User: The target is methylated-DNA--protein-cysteine methyltransferase.

Target sequence: MPKDTFKNSNLSFSEHIYQLLLDVPKGKITTYSALAAAANSRAVRAVGSAMRKNPYPIIVPCHRVIKSNGQIGDYALGGKAIKAKLLQLEGIEVVDGQVQNLAAVLFDFSNR

Starting antibody Fv: VH: EVTLKESGPALVKPTQTLTLTCTFSGFSLSTEYELFGWIRQPPGKALEWLANIFLDIIELYNPSLKNRLTISKDTSKNQVVLTMTNMDPVDTATYYCARYRPSGIKVWGQGTMVTVSS VL: DIQMTQSPSSLSASVGDRVTITCLASEDIDDLLAWYQQKPGKAPKLLIYAADTLESGVPSRFSGSGSGTDYTLTISSLQPEDFATYYCQQNKNYPYTFGGGTKVEIK

The two are predicted to dock like this:
Amino acid sequence: MPKDTFKNSNLSFSEHIYQLLLDVPKGKITTYSALAAAANSRAVRAVGSAMRKNPYPIIVPCHRVIKSNGQIGDYALGGKAIKAKLLQLEGIEVVDGQVQNLAAVLFDFSNR
Amino acid sequence: EVTLKESGPALVKPTQTLTLTCTFSGFSLSTEYELFGWIRQPPGKALEWLANIFLDIIELYNPSLKNRLTISKDTSKNQVVLTMTNMDPVDTATYYCARYRPSGIKVWGQGTMVTVSS
Amino acid sequence: DIQMTQSPSSLSASVGDRVTITCLASEDIDDLLAWYQQKPGKAPKLLIYAADTLESGVPSRFSGSGSGTDYTLTISSLQPEDFATYYCQQNKNYPYTFGGGTKVEIK
Repeated sequence: MPKDTFKNSNLSFSEHIYQLLLDVPKGKITTYSALAAAANSRAVRAVGSAMRKNPYPIIVPCHRVIKSNGQIGDYALGGKAIKAKLLQLEGIEVVDGQVQNLAAVLFDFSNR
Repeated sequence: EVTLKESGPALVKPTQTLTLTCTFSGFSLSTEYELFGWIRQPPGKALEWLANIFLDIIELYNPSLKNRLTISKDTSKNQVVLTMTNMDPVDTATYYCARYRPSGIKVWGQGTMVTVSS
Repeated sequence: DIQMTQSPSSLSASVGDRVTITCLASEDIDDLLAWYQQKPGKAPKLLIYAADTLESGVPSRFSGSGSGTDYTLTISSLQPEDFATYYCQQNKNYPYTFGGGTKVEIK
């Protein structure tokens, strides 16, 4: 997006979060707190709300947003079980709702 | 706008296998990113979730009915199919096809009444 | 399984009344709750998703609130077309259970 267009847009908080989330590729994950921080916000609960209301699942990869402790958390489109299977299809190992090798698969917003 | 229509037998004998077809029509020929499911409602009773299918390969089933249910999707025919084995009179219900939005069922079919009796 | 306890099971109200219906989940469902309206002989219709968000085309007299285990559907001023049965459903984990329903009748 051009700098002037972005500055002049009336992006909601959710739209900003969705744009940041588009940078998280297949095979990588982020956390609710890391995503909030990338948006210059401490509103972690608001990130969770944006995930539950995501109108473009898969395209905007809310299934790649997990808890800081490595638990995958909830998923608005068919629940936690769908989320676990989506992550596994993307090559992320999930055992009993826990992401394995968390440090290896975390996305770093500073590298985008 | 997408609509859903259930089809299948109105009467099934105990022990028989029920096959219900949900045909979706209207705009949206690509359904790989959409969650579909089946819900039933016995006469005068609450709704009961049966199964979901997502991406043609991710299937979830109500654990109390898991051994009796199969859900599949045929995108070329715009169809979602539910098969339920070993039908019993307690399975008498209206069966609904469902298309989801995140956090809810956005579109319901009109429902099809299935009676299980001898 | 997450159990959804809906109350009351029925109520009688007049046009213009404020109506509240509650759902209690047996565990925290993290706002993953939907409300549906069902009229006799018809399929259910989505009113509220994600606990508090109004579905497109649903009148603003409907609202959802609550968190954790306790959720409420409110109709601020009941209209003739609102006489129906209302159901909640949790979307957190399968089986995706419904409440028992609340029948809203004309007084």

Expert: Every structure and every change in binding described here is a computed prediction, not a measurement.

User: Numbering sequentially along the heavy chain (HC) and light chain (LC), what do LC D30->S and LC T53->S do?

Expert: This mutant is predicted to bind more tightly and becomes the running best. In CDR-L1, LC D30 sits near target D74, another negative charge, whereas serine hydrogen-bonds to it. In CDR-L2, LC S53 keeps threonine's hydrogen bond to target K53. Relief of charge repulsion is a plausible reason, though the mutations are not tested separately.

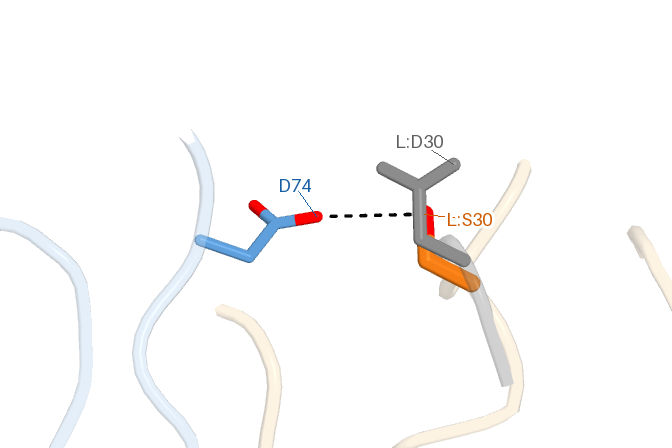
LC D30->S beside target D74, with the old side chain gray, the new one orange and the target's residues blue. In every panel, a dashed line is a polar contact in that particular model; the description keeps to bonds found in a majority of the models.

User: What about LC K92->N, in CDR-L3?

Expert: Predicted affinity is about the same, so the running best stays. Lysine's salt bridge to target D74 gives way to a hydrogen bond, and the main chain now bonds to the backbone of target K80. The exchange appears roughly even.

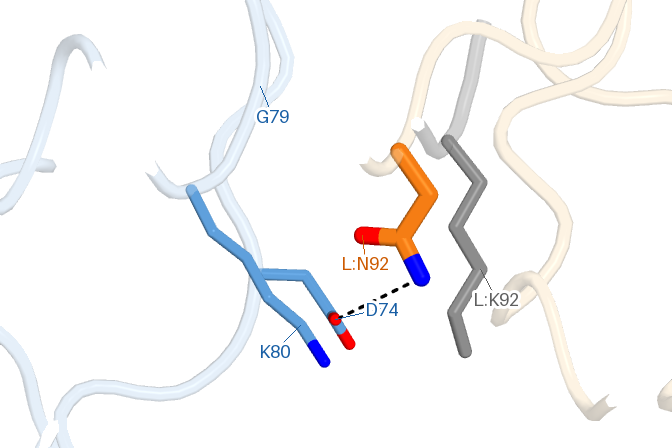
LC K92->N with target D74, G79 and K80.

User: How do LC L32->K, LC Y49->D and LC K92->Y fare together?

Expert: They are expected to reduce affinity greatly and are dropped. LC L32 rests against target R52, D74 and A76; lysine keeps only D74 of these and bonds to the backbone of target Y75. LC Y92 lies against target K80 but forfeits the D74 salt bridge. Framework position LC 49 loses its faint touch on target K53, and HC S103 its bond to the target R52 backbone. The damage may be shared among the mutations.

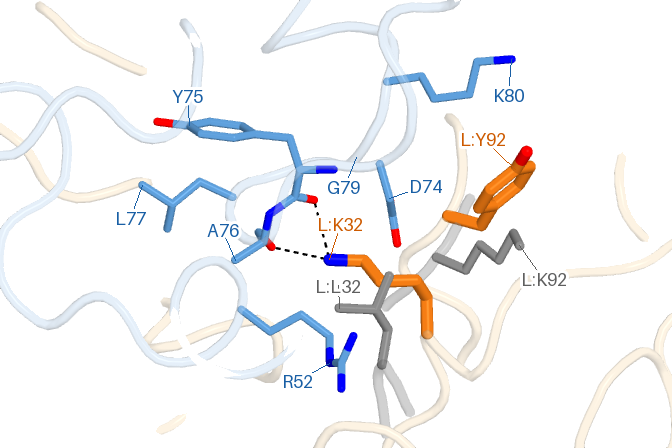
LC L32->K and LC K92->Y amid target R52, D74, Y75, A76 and K80.

User: And LC D31->E, LC K92->S and LC N93->D?

Expert: The combination is expected to enhance affinity, making it the new running best. LC E31 preserves the salt bridge to target R52 with a longer side chain. LC S92 trades the salt bridge to target D74 for a hydrogen bond and adds a backbone bond to target K80, while LC D93 only grazes target K80 and A81. Asparagine at LC 92 makes the same bonds without a gain, so these alone probably do not explain the result.

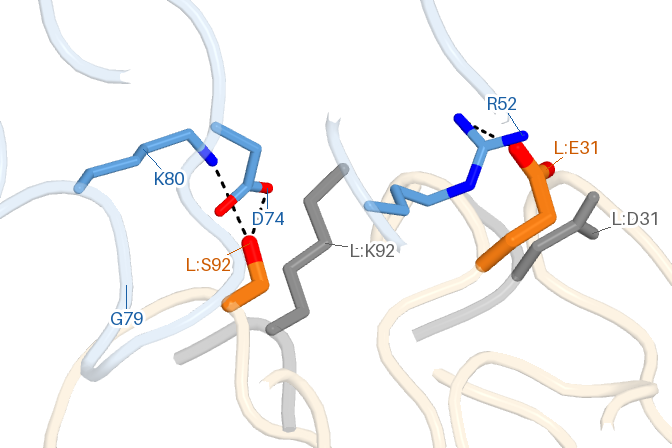
LC K92->S and LC D31->E with target R52, D74, G79 and K80.

User: What happens with HC L60->E and HC S103->A?

Expert: Binding is predicted to be essentially unchanged, and neither is kept. In CDR-H2, HC L60 touches target A81 and I82, while glutamate holds only I82. In CDR-H3, alanine lacks the hydroxyl that bonds to the target R52 backbone, but the main-chain bond to target A76 survives. HC P102 gains contact with that same alanine, perhaps offsetting the losses.

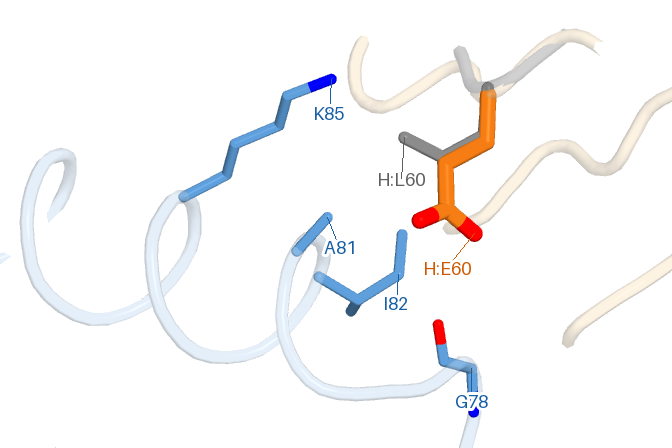
HC L60->E near target G78, A81, I82 and K85.

User: What of LC L32->K with LC S53->T?

Expert: This pair is predicted to bind more weakly and is set aside. LC K32 forms a salt bridge to target D74 and bonds to the target Y75 backbone, but LC S30 loses its hold on D74, and HC P102 shifts from target P57 to K53. Either residue at LC 53 bonds to target K53. The lysine may be displacing a useful neighbor, although threonine cannot be cleared.

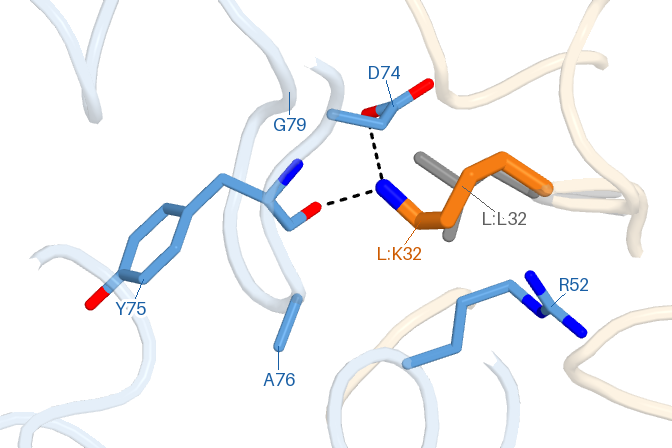
LC L32->K with target R52, D74, Y75, A76 and G79.

User: What does HC I58->Q do?

Expert: It is expected to enhance affinity and joins the running best. Isoleucine at this CDR-H2 position lies along a target helix, touching I82, K85, L86 and L89; glutamine keeps just I82 and K85. Nearby, HC E32 reaches target I59, HC Y33 moves from target I58 to P57 and L77, and HC F54 also leaves target I58. A polar side chain may suit the neighborhood of target K85, or the benefit may come from CDR-H1 resettling.

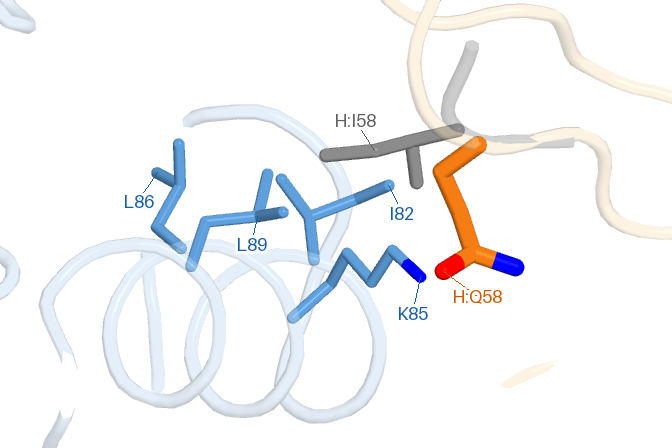
HC I58->Q against target I82, K85, L86 and L89.

User: How about HC I57->W, HC P102->L and LC S92->W?

Expert: The mutant is predicted to bind far more weakly, so the running best stands. Beforehand, HC I57 touches target L89, HC P102 meets target P57, and LC S92 bonds to target D74 and K80. The mutant cannot be placed reliably on the target, leaving its contacts unknown. All the replacements are bulkier, so crowding is possible, but that is a guess.

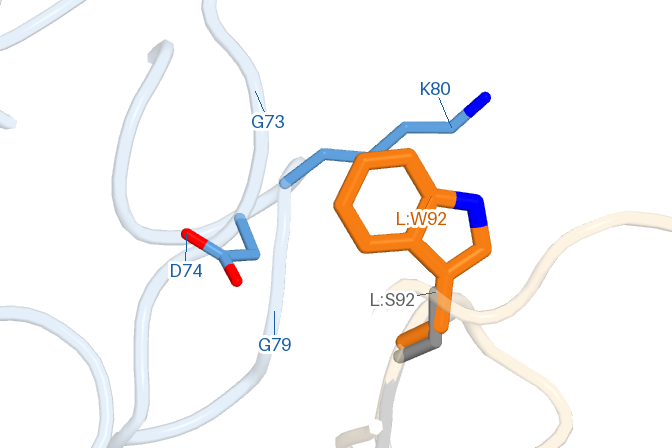
LC S92->W with target G73, D74, G79 and K80.

User: And HC P102->S together with LC L32->I?

Expert: No real change in affinity is expected, and the pair is not carried forward. Serine exchanges proline's contact with target P57 for a hydrogen bond to the target R52 backbone, and CDR-H1 slips back to its earlier contacts. LC I32 covers target R52, D74 and A76 as leucine does, suggesting that another branched hydrophobic residue fits there.

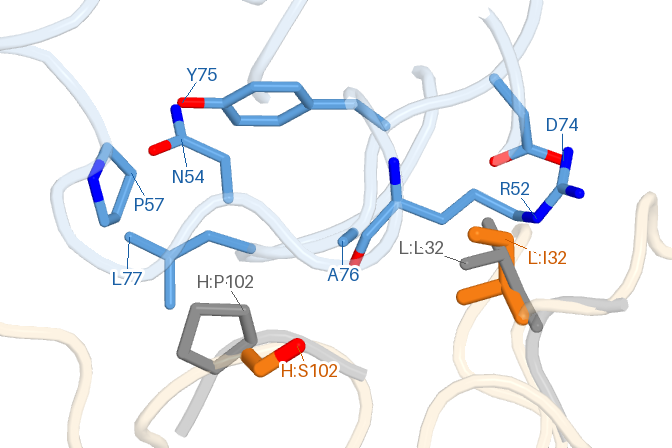
LC L32->I and HC P102->S among target R52, P57, D74 and A76.

User: What comes of HC R101->M and LC N91->Q?

Expert: Predicted binding holds about level, leaving the running best in place. HC R101 brushes target L77, and LC N91 skims target Y75, G78 and G79; each replacement adds only a faint touch on target A76. CDR-H1 again reverts to its earlier contacts. Both CDR3 positions seem too loosely engaged for these swaps to matter much.

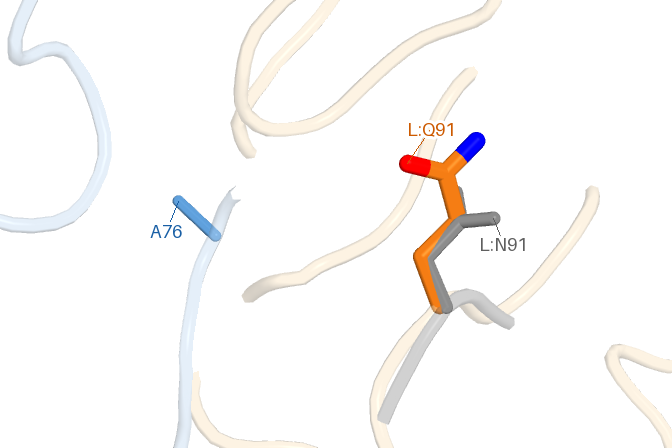
LC N91->Q beside target A76.

User: What about HC I57->K, HC L60->W and LC E31->Q?

Expert: These are expected to reduce affinity sharply, and none is retained. HC K57 loses isoleucine's hydrophobic contact with target L89. LC Q31 still hydrogen-bonds to target R52 but, being neutral, cannot form the salt bridge. HC W60 meets target A81 and I82 as leucine does, with much more bulk. The lost contact and lost charge pairing could both contribute, but neither is isolated.

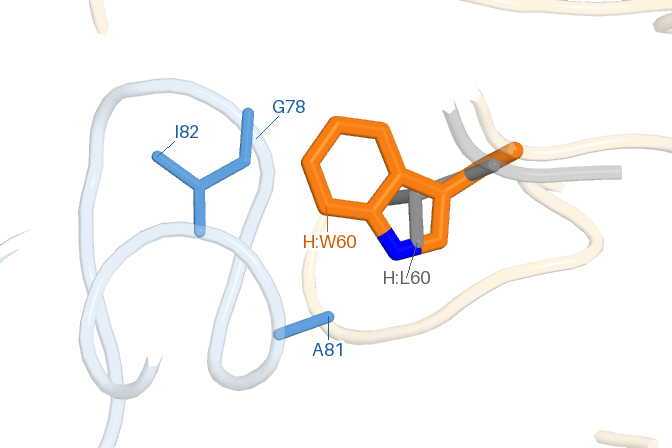
HC L60->W with target G78, A81 and I82.

User: How does LC S30->K do?

Expert: It is predicted to bind more weakly, so serine stays. Lysine replaces the hydrogen bond to target D74 with a salt bridge, but also approaches the positive target K67. LC S92 loses its backbone bond to target K80, and LC Y94 its contact with target A81. Aspartate and lysine each meet a like charge at LC 30, which suggests that a neutral residue suits it.

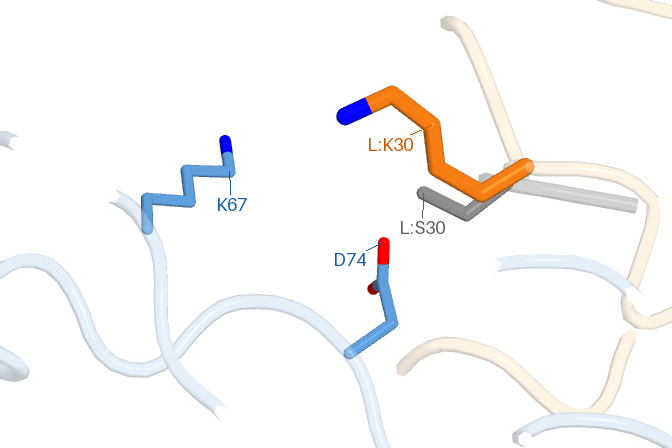
LC S30->K with target K67 and D74.

User: And LC N91->Q by itself?

Expert: Affinity is expected to stay much the same, and asparagine remains. The longer amide keeps the glancing contacts with target Y75, G78 and G79 and just reaches A76. HC Y33 returns to target I58 and HC E32 leaves target I59 at no evident cost, which argues against the CDR-H1 shift alone explaining the benefit of HC I58->Q.

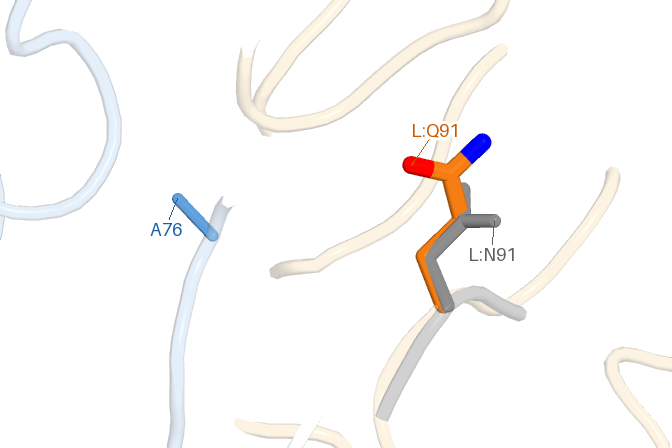
LC N91->Q and nearby target A76.

User: What does HC L60->E do alone?

Expert: This mutation is expected to reduce affinity and is discarded. Leucine sits against target A81 and I82, whereas glutamate hardly reaches them, and HC Q58 loses contact with target K85. A carboxylate probably suits this nonpolar patch poorly. The earlier mutant carrying it, with no net change, also has HC A103 and HC I58, so the cost seems to depend on context.

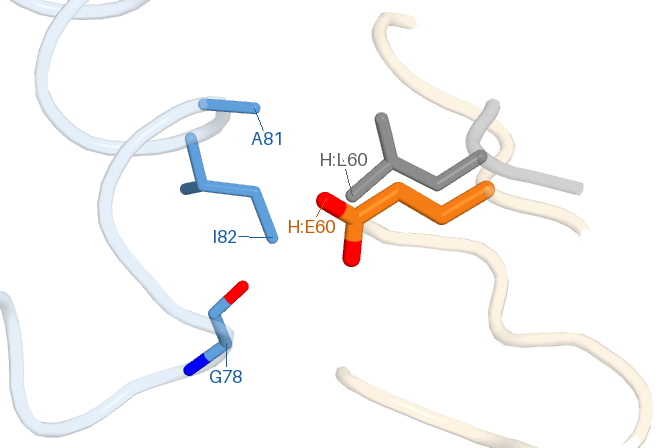
HC L60->E beside target G78, A81 and I82.

User: What about HC F54->I, LC A50->Y and LC Y96->H?

Expert: Together they are predicted to bind far more weakly and are not adopted. In the running best, HC F54 nestles among target L77, I82 and L86, LC A50 abuts target K53, and LC Y96 lies on target G78 and bonds to its backbone. No dependable structure emerges for the mutant complex. Smaller side chains at the aromatic sites might leave gaps, and tyrosine might crowd target K53, but no contacts confirm this.

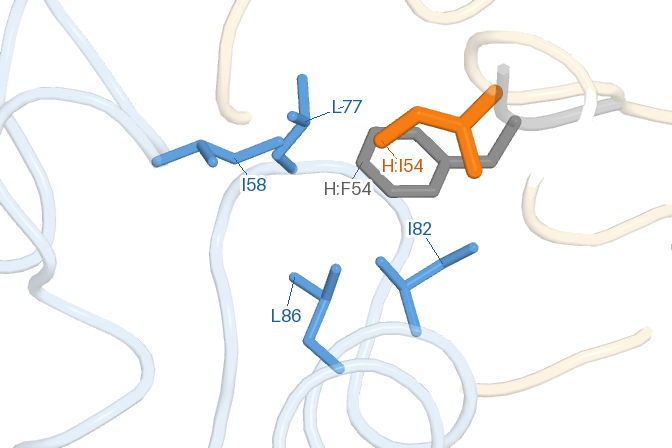
HC F54->I with target I58, L77, I82 and L86.

User: Which design is best overall?

Expert: The design carrying HC I58->Q with LC D30->S, D31->E, T53->S, K92->S and N93->D. It is predicted to bind far more tightly than the start, and its interface is modelled with confidence.

Final design: VH: EVTLKESGPALVKPTQTLTLTCTFSGFSLSTEYELFGWIRQPPGKALEWLANIFLDIQELYNPSLKNRLTISKDTSKNQVVLTMTNMDPVDTATYYCARYRPSGIKVWGQGTMVTVSS VL: DIQMTQSPSSLSASVGDRVTITCLASEDISELLAWYQQKPGKAPKLLIYAADSLESGVPSRFSGSGSGTDYTLTISSLQPEDFATYYCQQNSDYPYTFGGGTKVEIK

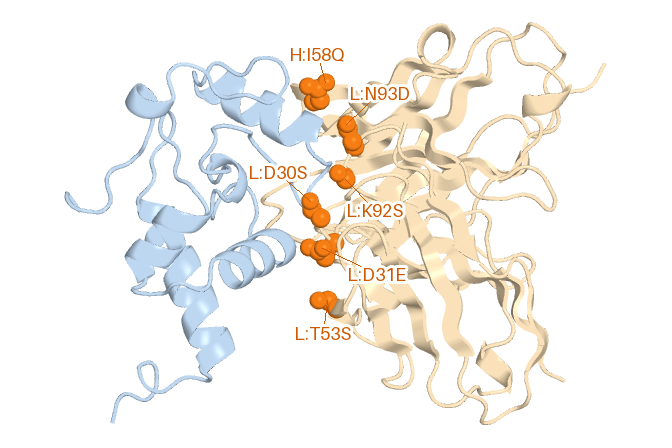
The final complex, with the target pale blue, the binder pale orange and side chains that differ from the start as orange spheres.

User: What does this target want from a binder?

Expert: The predictions favor small, neutral hydrogen-bonding residues around target D74, with serine at LC 30 and LC 92, and leucine or isoleucine at LC 32. The favored design meets target R52 and K53 with acidic LC E31 and LC D52, although the latter is never varied, and bonds to the target backbone through HC S103 and LC Y96.

Over the nonpolar surface of target L77, A81, I82, L86 and L89, the predictions favor keeping hydrophobic HC F54, I57 and L60, with polar glutamine at HC 58 beside target K85. The evidence for HC F54 and I57 comes only from combined mutations.

They disfavor charge at LC 30 and glutamate at HC 60, as well as combinations that put lysine at LC 32, place a large aromatic at LC 92, or remove the acid at LC 31. Even a new salt bridge to target D74 can come with weaker predicted binding when neighboring contacts are lost.